The target is a DUF7660 domain-containing protein, and the sequence used here may be just one domain of it. Its site is an acidic surface of helices and loops that includes the end of the chain.

Target sequence: MEQDLDALAARVVDHLDFADFVDTLAADSADHPENWENRSLETFLGAWGEFSRSAESWARNNGEEFPLKLTWRFLAEMLLIAREYE

Starting design, a 93-residue minibinder: MSPRARRRQAVLEELKAAVRRNPRMTVDELAELFQEKLEELGTLSSKKIAEAIKELREAGKASAEEVAQAVSRINPHAGEVFEEALRELRRLQ

Predicted structure:
Amino acid sequence: MEQDLDALAARVVDHLDFADFVDTLAADSADHPENWENRSLETFLGAWGEFSRSAESWARNNGEEFPLKLTWRFLAEMLLIAREYE
Amino acid sequence: MSPRARRRQAVLEELKAAVRRNPRMTVDELAELFQEKLEELGTLSSKKIAEAIKELREAGKASAEEVAQAVSRINPHAGEVFEEALRELRRLQ
């Protein structure tokens, strides 16, 4: 059973929702390290950067507008992507 | 070149080598090989992509377009690997 972090990220609207999401994500990193390929700051940031290079293609393939709006929701979603992106 | 890009290039080179050894390979066989290489990598992302390919193949829906779309929805860089391998296959046929 579990935290459905994808659903939680999708419901983020404002800065307070985002803060709550990040608290949950931090707990996930401690409680479920098996969900994290990118477990160091260096690899996490590297994955985020690599995602950013593919952002236009990613948006097109996922039915999102480009340029992507940098909303609190999208920021939450990027953090989830950076956990495992390569 | 980044470590991630080097891994993708290595997978691409393996796929191209396989295509060159078997120029009569079908798209389904290429997709199966890509799935296998991703499973060998064993990372969370590559396993997710491999499972998406497996589901398409089991449903009889592993056309070139369907595989490329499913992979690219998860990681466009991985989608480009498949597409480039597919281009090599078509060049030899």

Every structure, gain, loss or unchanged result here is a computational estimate, not a measurement. Edits are always to the binder, and each mutant is made from and compared with the incumbent, the best design so far.

What does Ser2Ala + Arg4Glu + Pro76Leu do to the starting design? It brings a predicted loss, and the mutant cannot be placed reliably on the target. In the incumbent, Ser2 grazes target Glu50, while Arg4 hydrogen-bonds to target Asn38 and the Thr43 backbone and lies against Ala47 and Glu86. Pro76 rests on target Ser54, Ser57 and Trp58. Reversing a charge beside Glu86 may hurt, but the edits cannot be separated.

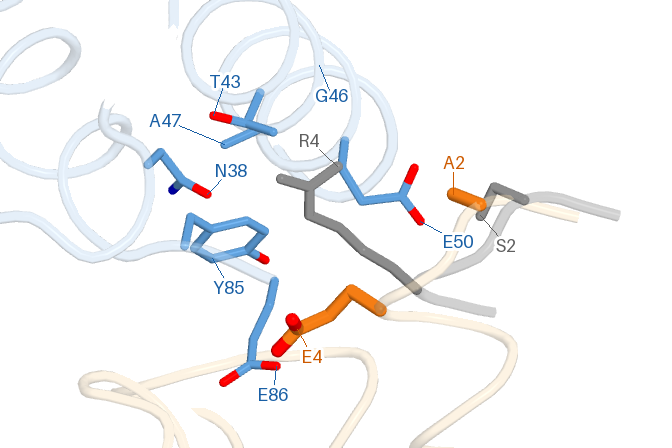
Arg4Glu and Ser2Ala are overlaid on the earlier pose near target Asn38, Glu50 and Glu86, with old side chains gray, new ones orange and target residues blue. Here and below, any dashes link polar atoms that lie close in one sampled model; the text goes by what most predictions agree on, which may be fewer bonds.

How does Arg73Val + Asn75Ser fare? It scores below the incumbent, with no dependable binding mode. Binder Arg73 leans on target Asn61 and bonds through its backbone to Asn62, while binder Asn75 hydrogen-bonds to target Tyr85 and the Glu86 backbone. The shorter replacements may lack the reach these contacts need.

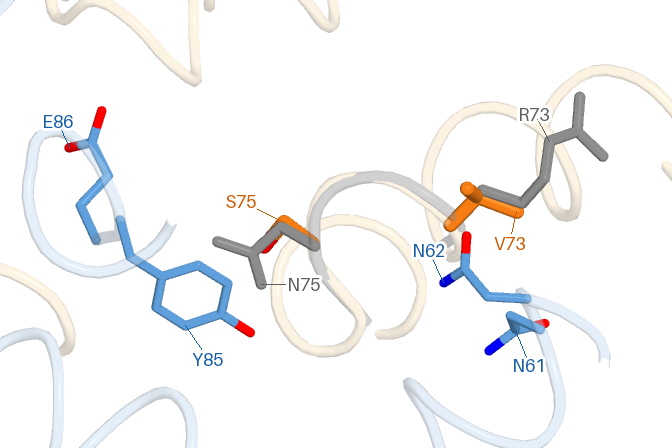
Arg73Val and Asn75Ser are overlaid on the earlier pose by target Asn61, Asn62, Tyr85 and Glu86.

What about Arg7Val + Pro76Leu? This mutant is predicted to bind worse, and its position is uncertain. Valine cannot reproduce the salt bridge from binder Arg7 to target Glu86, and leucine replaces the compact ring lying against target Trp58. Either edit could be responsible.

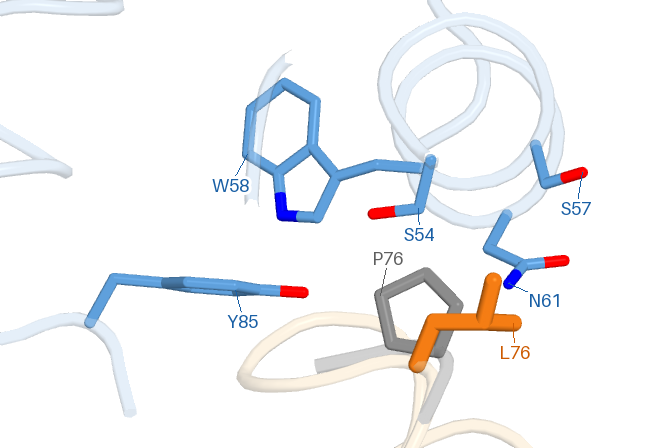
Pro76Leu is shown with target Ser54, Ser57 and Trp58.

What happens with Ser46Asp alone? The edit is predicted to destabilize the complex, and no clear arrangement emerges. Ser46, in the binder's third helix, hydrogen-bonds through its backbone to target Glu86. Aspartate keeps that backbone, so the trouble may be a larger side chain in close quarters, perhaps compounded by its negative charge.

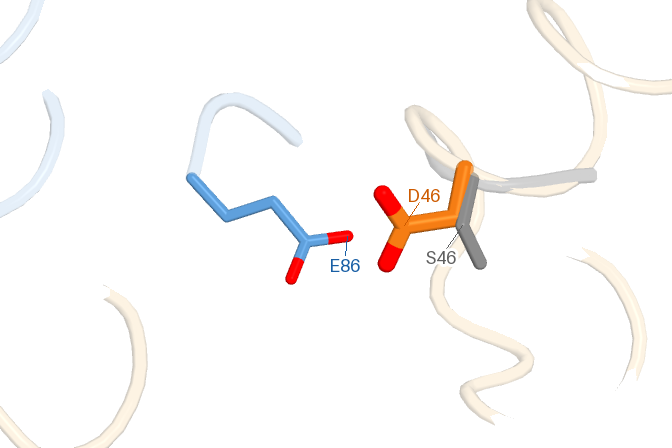
Ser46Asp is overlaid on the earlier pose beside target Glu86.

How does Ser46Asn + Glu66Thr + Ala68Ser compare? It is inferior by the score, and its placement is unresolved. Of these binder positions, only 46 has a steady contact, with target Glu86. Asparagine is neutral, which hints that size matters there, though the other edits could be affecting the fourth helix.

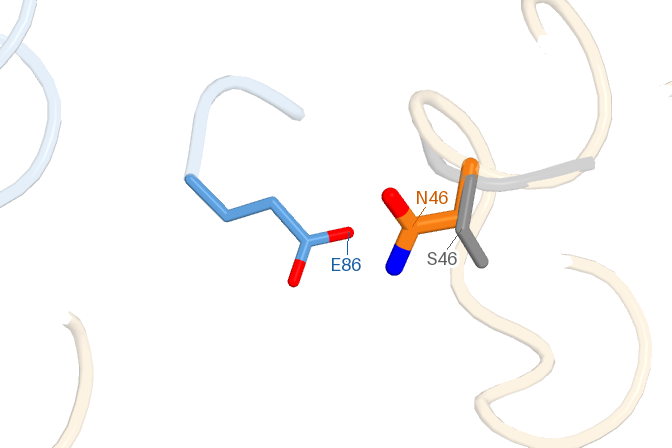
Ser46Asn is overlaid on the earlier pose beside target Glu86.

What is the effect of Arg73Asn? The result is a predicted loss, without a trustworthy model of the complex. This lone edit shows that the side chain matters, even though the hydrogen bond to target Asn62 comes from the binder's backbone. Arginine's long reach along target Asn61, or its charge, may be what counts.

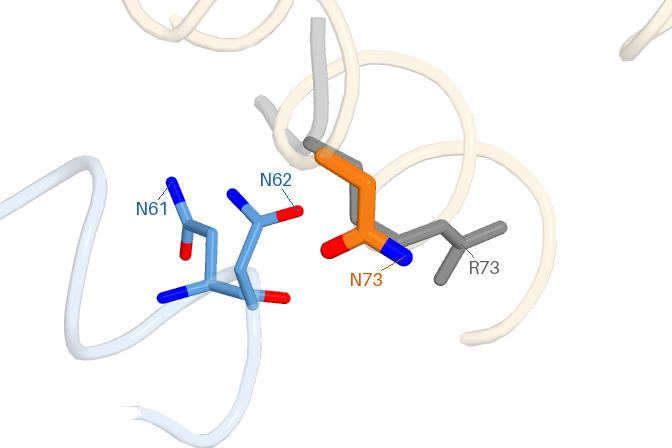
Arg73Asn is shown with target Asn61 and Asn62.

Where does Leu44His land? It scores below the incumbent and finds no settled position. Leu44, in the binder's third helix, nestles against target Asn35, Trp36, Glu37 and Glu84, with a backbone hydrogen bond to Glu37. A rigid ring may fit awkwardly there, but these contacts do not establish the cause.

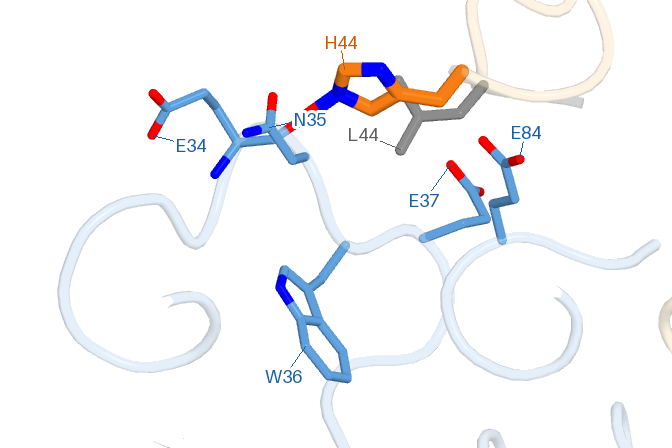
Leu44His is shown with target Asn35, Trp36, Glu37 and Glu84.

What does Arg4Asn do? The mutant is predicted to bind worse, and its orientation is in doubt. Asparagine can form hydrogen bonds, but it is short and uncharged. From the binder's first helix, it probably cannot span target Asn38, Thr43 and Glu86 as arginine does.

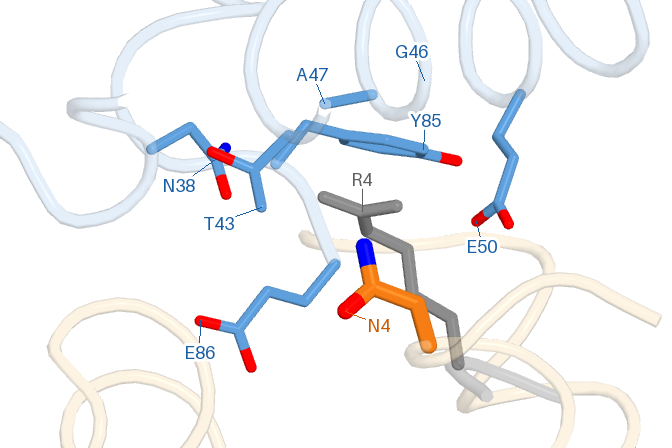
Arg4Asn is shown with target Asn38, Thr43, Ala47 and Glu86.

How does Leu44Glu + Ser72Gly + Ala78Arg fare? It gives a predicted gain and becomes the incumbent, with all three edits carried forward. Glu44 keeps the backbone bond to target Glu37 but gives up leucine's packing. Gly72 trades serine's packing on target Asn61 for a backbone hydrogen bond. Arg78, in the fifth helix, forms a salt bridge with target Glu86, where alanine had no steady contact.

The surrounding contacts shift too. Binder Ser2 and Arg4 now bond to target Glu50, and binder Arg8 to the target's Glu86 backbone. Binder Arg7 and Ser45 lose their contacts with Glu86, and binder His77 its bond to the Glu50 backbone. The added charge pair is a plausible benefit, but no edit is tested alone.

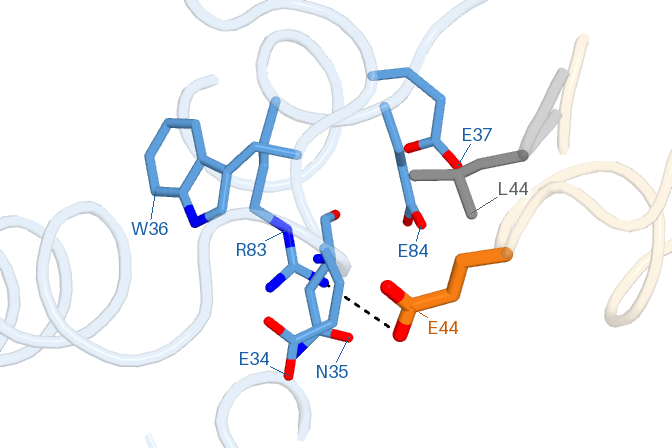
Leu44Glu is shown with target Asn35, Trp36, Glu37 and Glu84.

What follows from Ser46Lys? A large predicted loss follows, and the mutant has no reliable placement. Binder Ser46 only brushes target Glu86 in this incumbent, so the contacts explain little. With acidic, neutral and basic replacements all appearing in losing mutants, limited room seems a likelier explanation than charge.

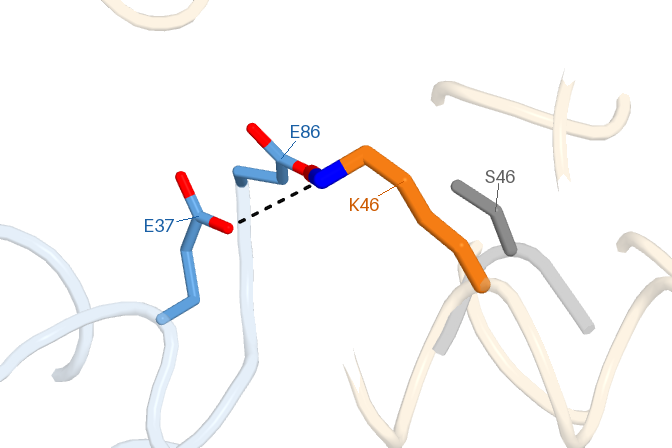
Ser46Lys is shown with target Glu37 and Glu86.

How does Arg4Ala + Lys48Gln + Arg78Lys compare? It is inferior by the score. Ala4 still touches target Glu86 but loses the Glu50 salt bridge and the Asn38 hydrogen bond, and binder Ser2 also lets go of Glu50. Gln48 gives up lysine's salt bridges with target Asp6 and Glu84, along with an unfavorable closeness to Arg83. Lys78 keeps the bridge to target Glu86, so the charges removed at 4 and 48 are the likelier causes.

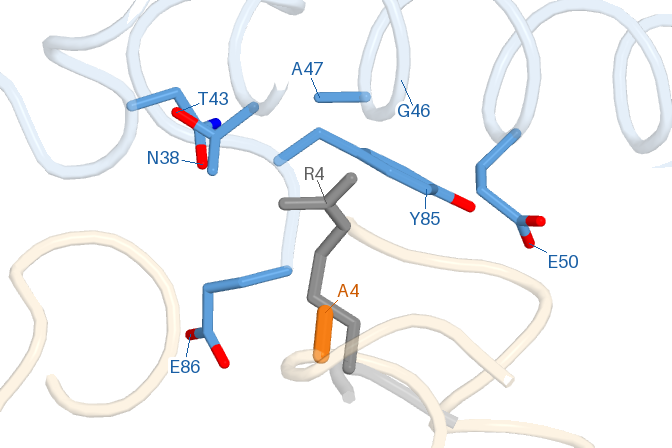
Arg4Ala is shown with target Asn38, Glu50 and Glu86.

What about Gln69Glu? It is predicted to destabilize the complex. The faint contact between this fourth-helix residue and target Asn61 disappears, and binder Arg8 stops packing against target Glu86. These changes are small, so extra negative charge facing an acidic target may contribute.

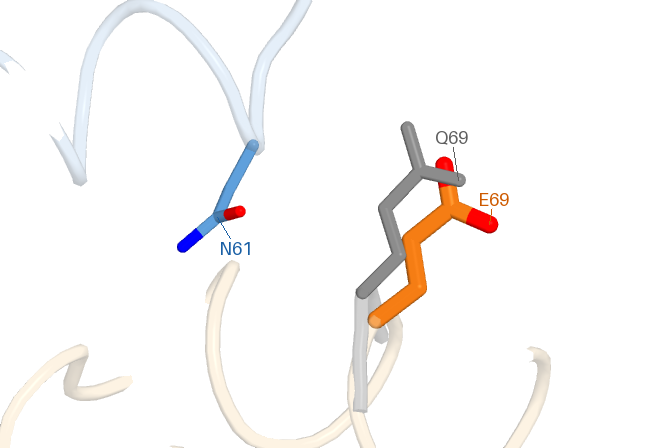
Gln69Glu is shown with target Asn61.

What does Gln69Arg + His77Asp do? The pair is predicted to stabilize the complex, and both edits pass into the new incumbent. Arg69 lies against target Asn61, which glutamine only skimmed. Asp77 keeps histidine's packing and hydrogen bonding with target Tyr85, adding a backbone bond to it and a hydrogen bond to Ser54. It no longer packs on target Glu50 and puts a like charge nearby. The added contacts may outweigh that repulsion, though neither edit can be credited alone.

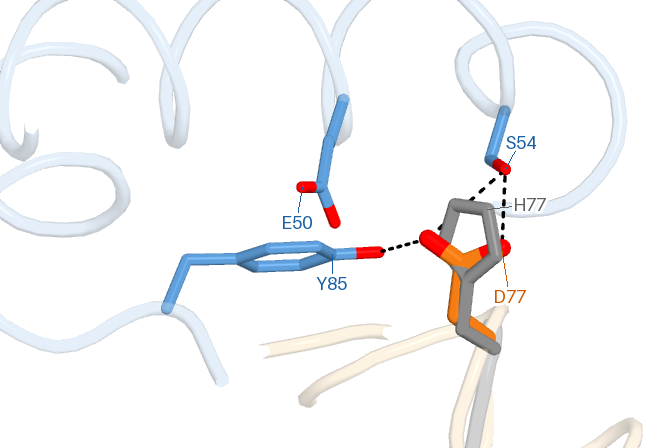
His77Asp is shown with target Glu50, Ser54 and Tyr85.

How does Arg4Leu fare? It scores far below the incumbent. Leucine still rests against target Ala47, Glu50 and Glu86, but loses the Glu50 salt bridge and the hydrogen bonds to Asn38 and the backbones of Thr43 and Gly46. Packing survives, which suggests that arginine's charged, hydrogen-bonding tip supplies much of its value.

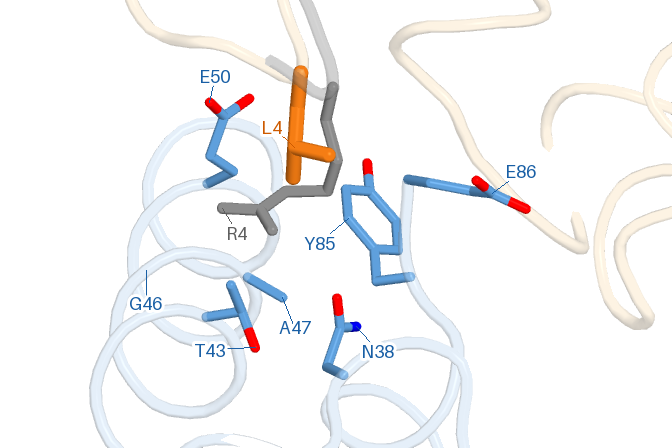
Arg4Leu is shown with target Asn38, Thr43, Gly46 and Glu50.

What is the effect of Leu41Arg? This mutant is predicted to bind better and takes over as the incumbent. Leu41, in the binder's second helix, has no lasting contact, whereas arginine forms salt bridges with target Glu37 and Glu86. Binder Arg7 also pairs with Glu37. The gain belongs to this one edit, probably because a long, positive side chain can reach the neighboring acids.

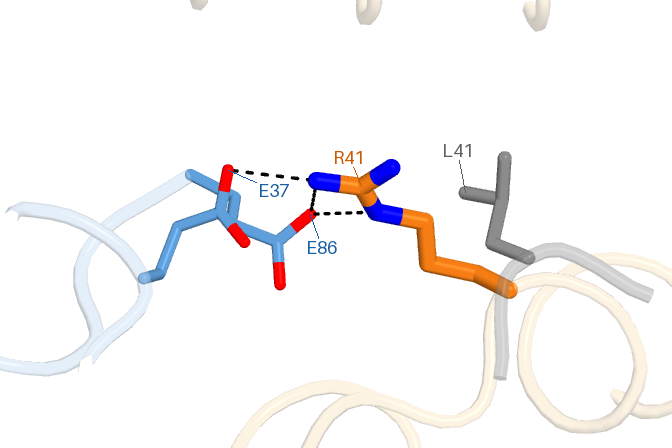
Leu41Arg is shown with target Glu37 and Glu86.

What happens with Arg41Gln + Arg73Met + Pro76Ile? The predicted loss is large, and no convincing complex forms in the model. Glutamine cannot make the salt bridges at 41. Methionine removes the charge of Arg73, which lies along target Asn61 and Asn62, and isoleucine replaces the proline seated on target Ser54, Ser57, Trp58 and Tyr85. Any of them could contribute.

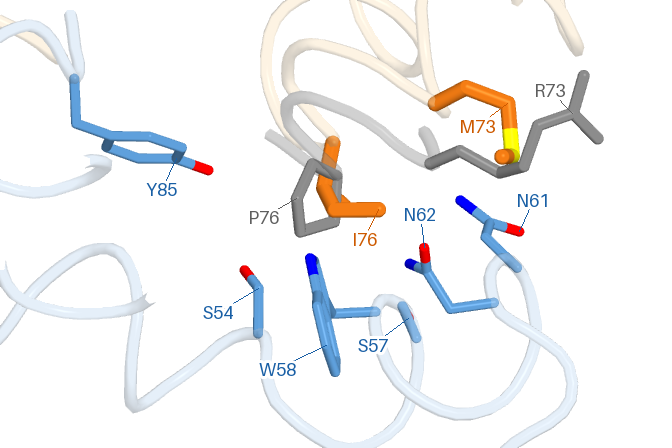
Pro76Ile and Arg73Met are shown with target Trp58, Asn61, Asn62 and Tyr85.

Where does Arg4Leu + Arg73Asp + Pro76His land? It is far inferior by the score, with its position undetermined. Arg4Leu, already costly alone, removes the charge that pairs with target Glu50. The other edits put an acid at the position facing target Asn61 and a larger, polar ring at the one facing Trp58, but their separate effects are unknown.

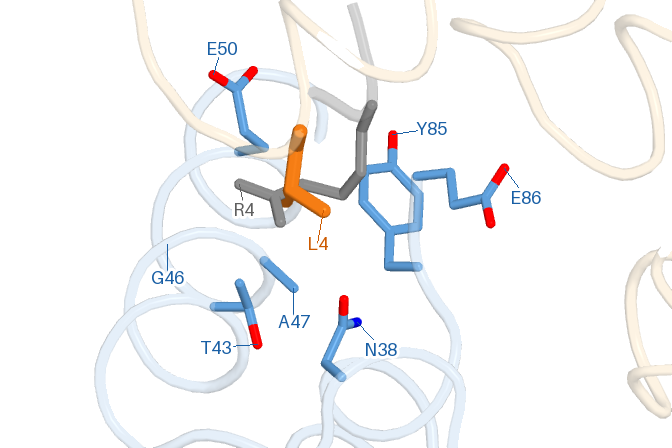
Arg4Leu is shown with target Thr43, Ala47, Glu50 and Glu86.

The best design overall carries Leu41Arg + Leu44Glu + Gln69Arg + Ser72Gly + His77Asp + Ala78Arg. It scores far above the start, and its interface is predicted with confidence.

Final design: MSPRARRRQAVLEELKAAVRRNPRMTVDELAELFQEKLEERGTESSKKIAEAIKELREAGKASAEEVARAVGRINPDRGEVFEEALRELRRLQ

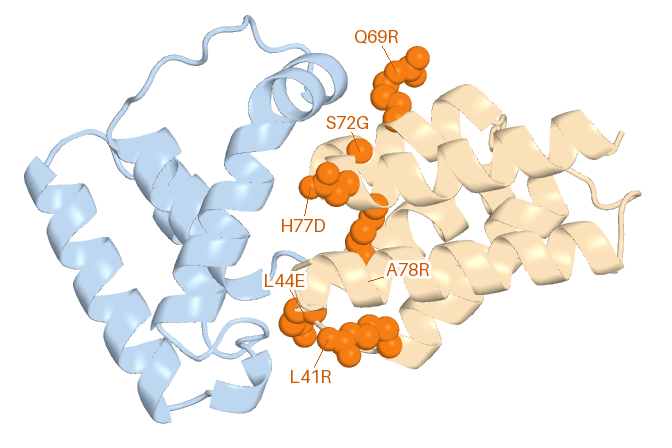
The final complex is shown with the target pale blue, the binder pale orange and side chains that differ from the start as orange spheres.

The predictions favor long, positive side chains facing this target's acids. Binder Arg4 and Arg8 pair with target Glu50, Arg7 and Arg41 with Glu37, Arg41 and Arg78 with Glu86, and Lys48 with Asp6 and Glu84. Single edits give the clearest support for arginine at 4, 41 and 73, and for a small serine at 46.

Along the target's Ser54 to Asn62 stretch, the favored binder packs Arg69 and Arg73 against Asn61, adds a backbone bond from Gly72, and seats Pro76 on Trp58. Binder Asn75 and Asp77 hydrogen-bond to target Tyr85. These choices, apart from Arg73, rest on combined edits only.

The predictions argue against shortening or neutralizing Arg4 and Arg73, enlarging Ser46, and placing histidine at 44 or glutamate at 69. Every mutant that replaces Pro76 also scores lower. Charge alone is an incomplete guide, since Glu44 and Asp77 arrive in improved mutants while Lys46 brings a large predicted loss.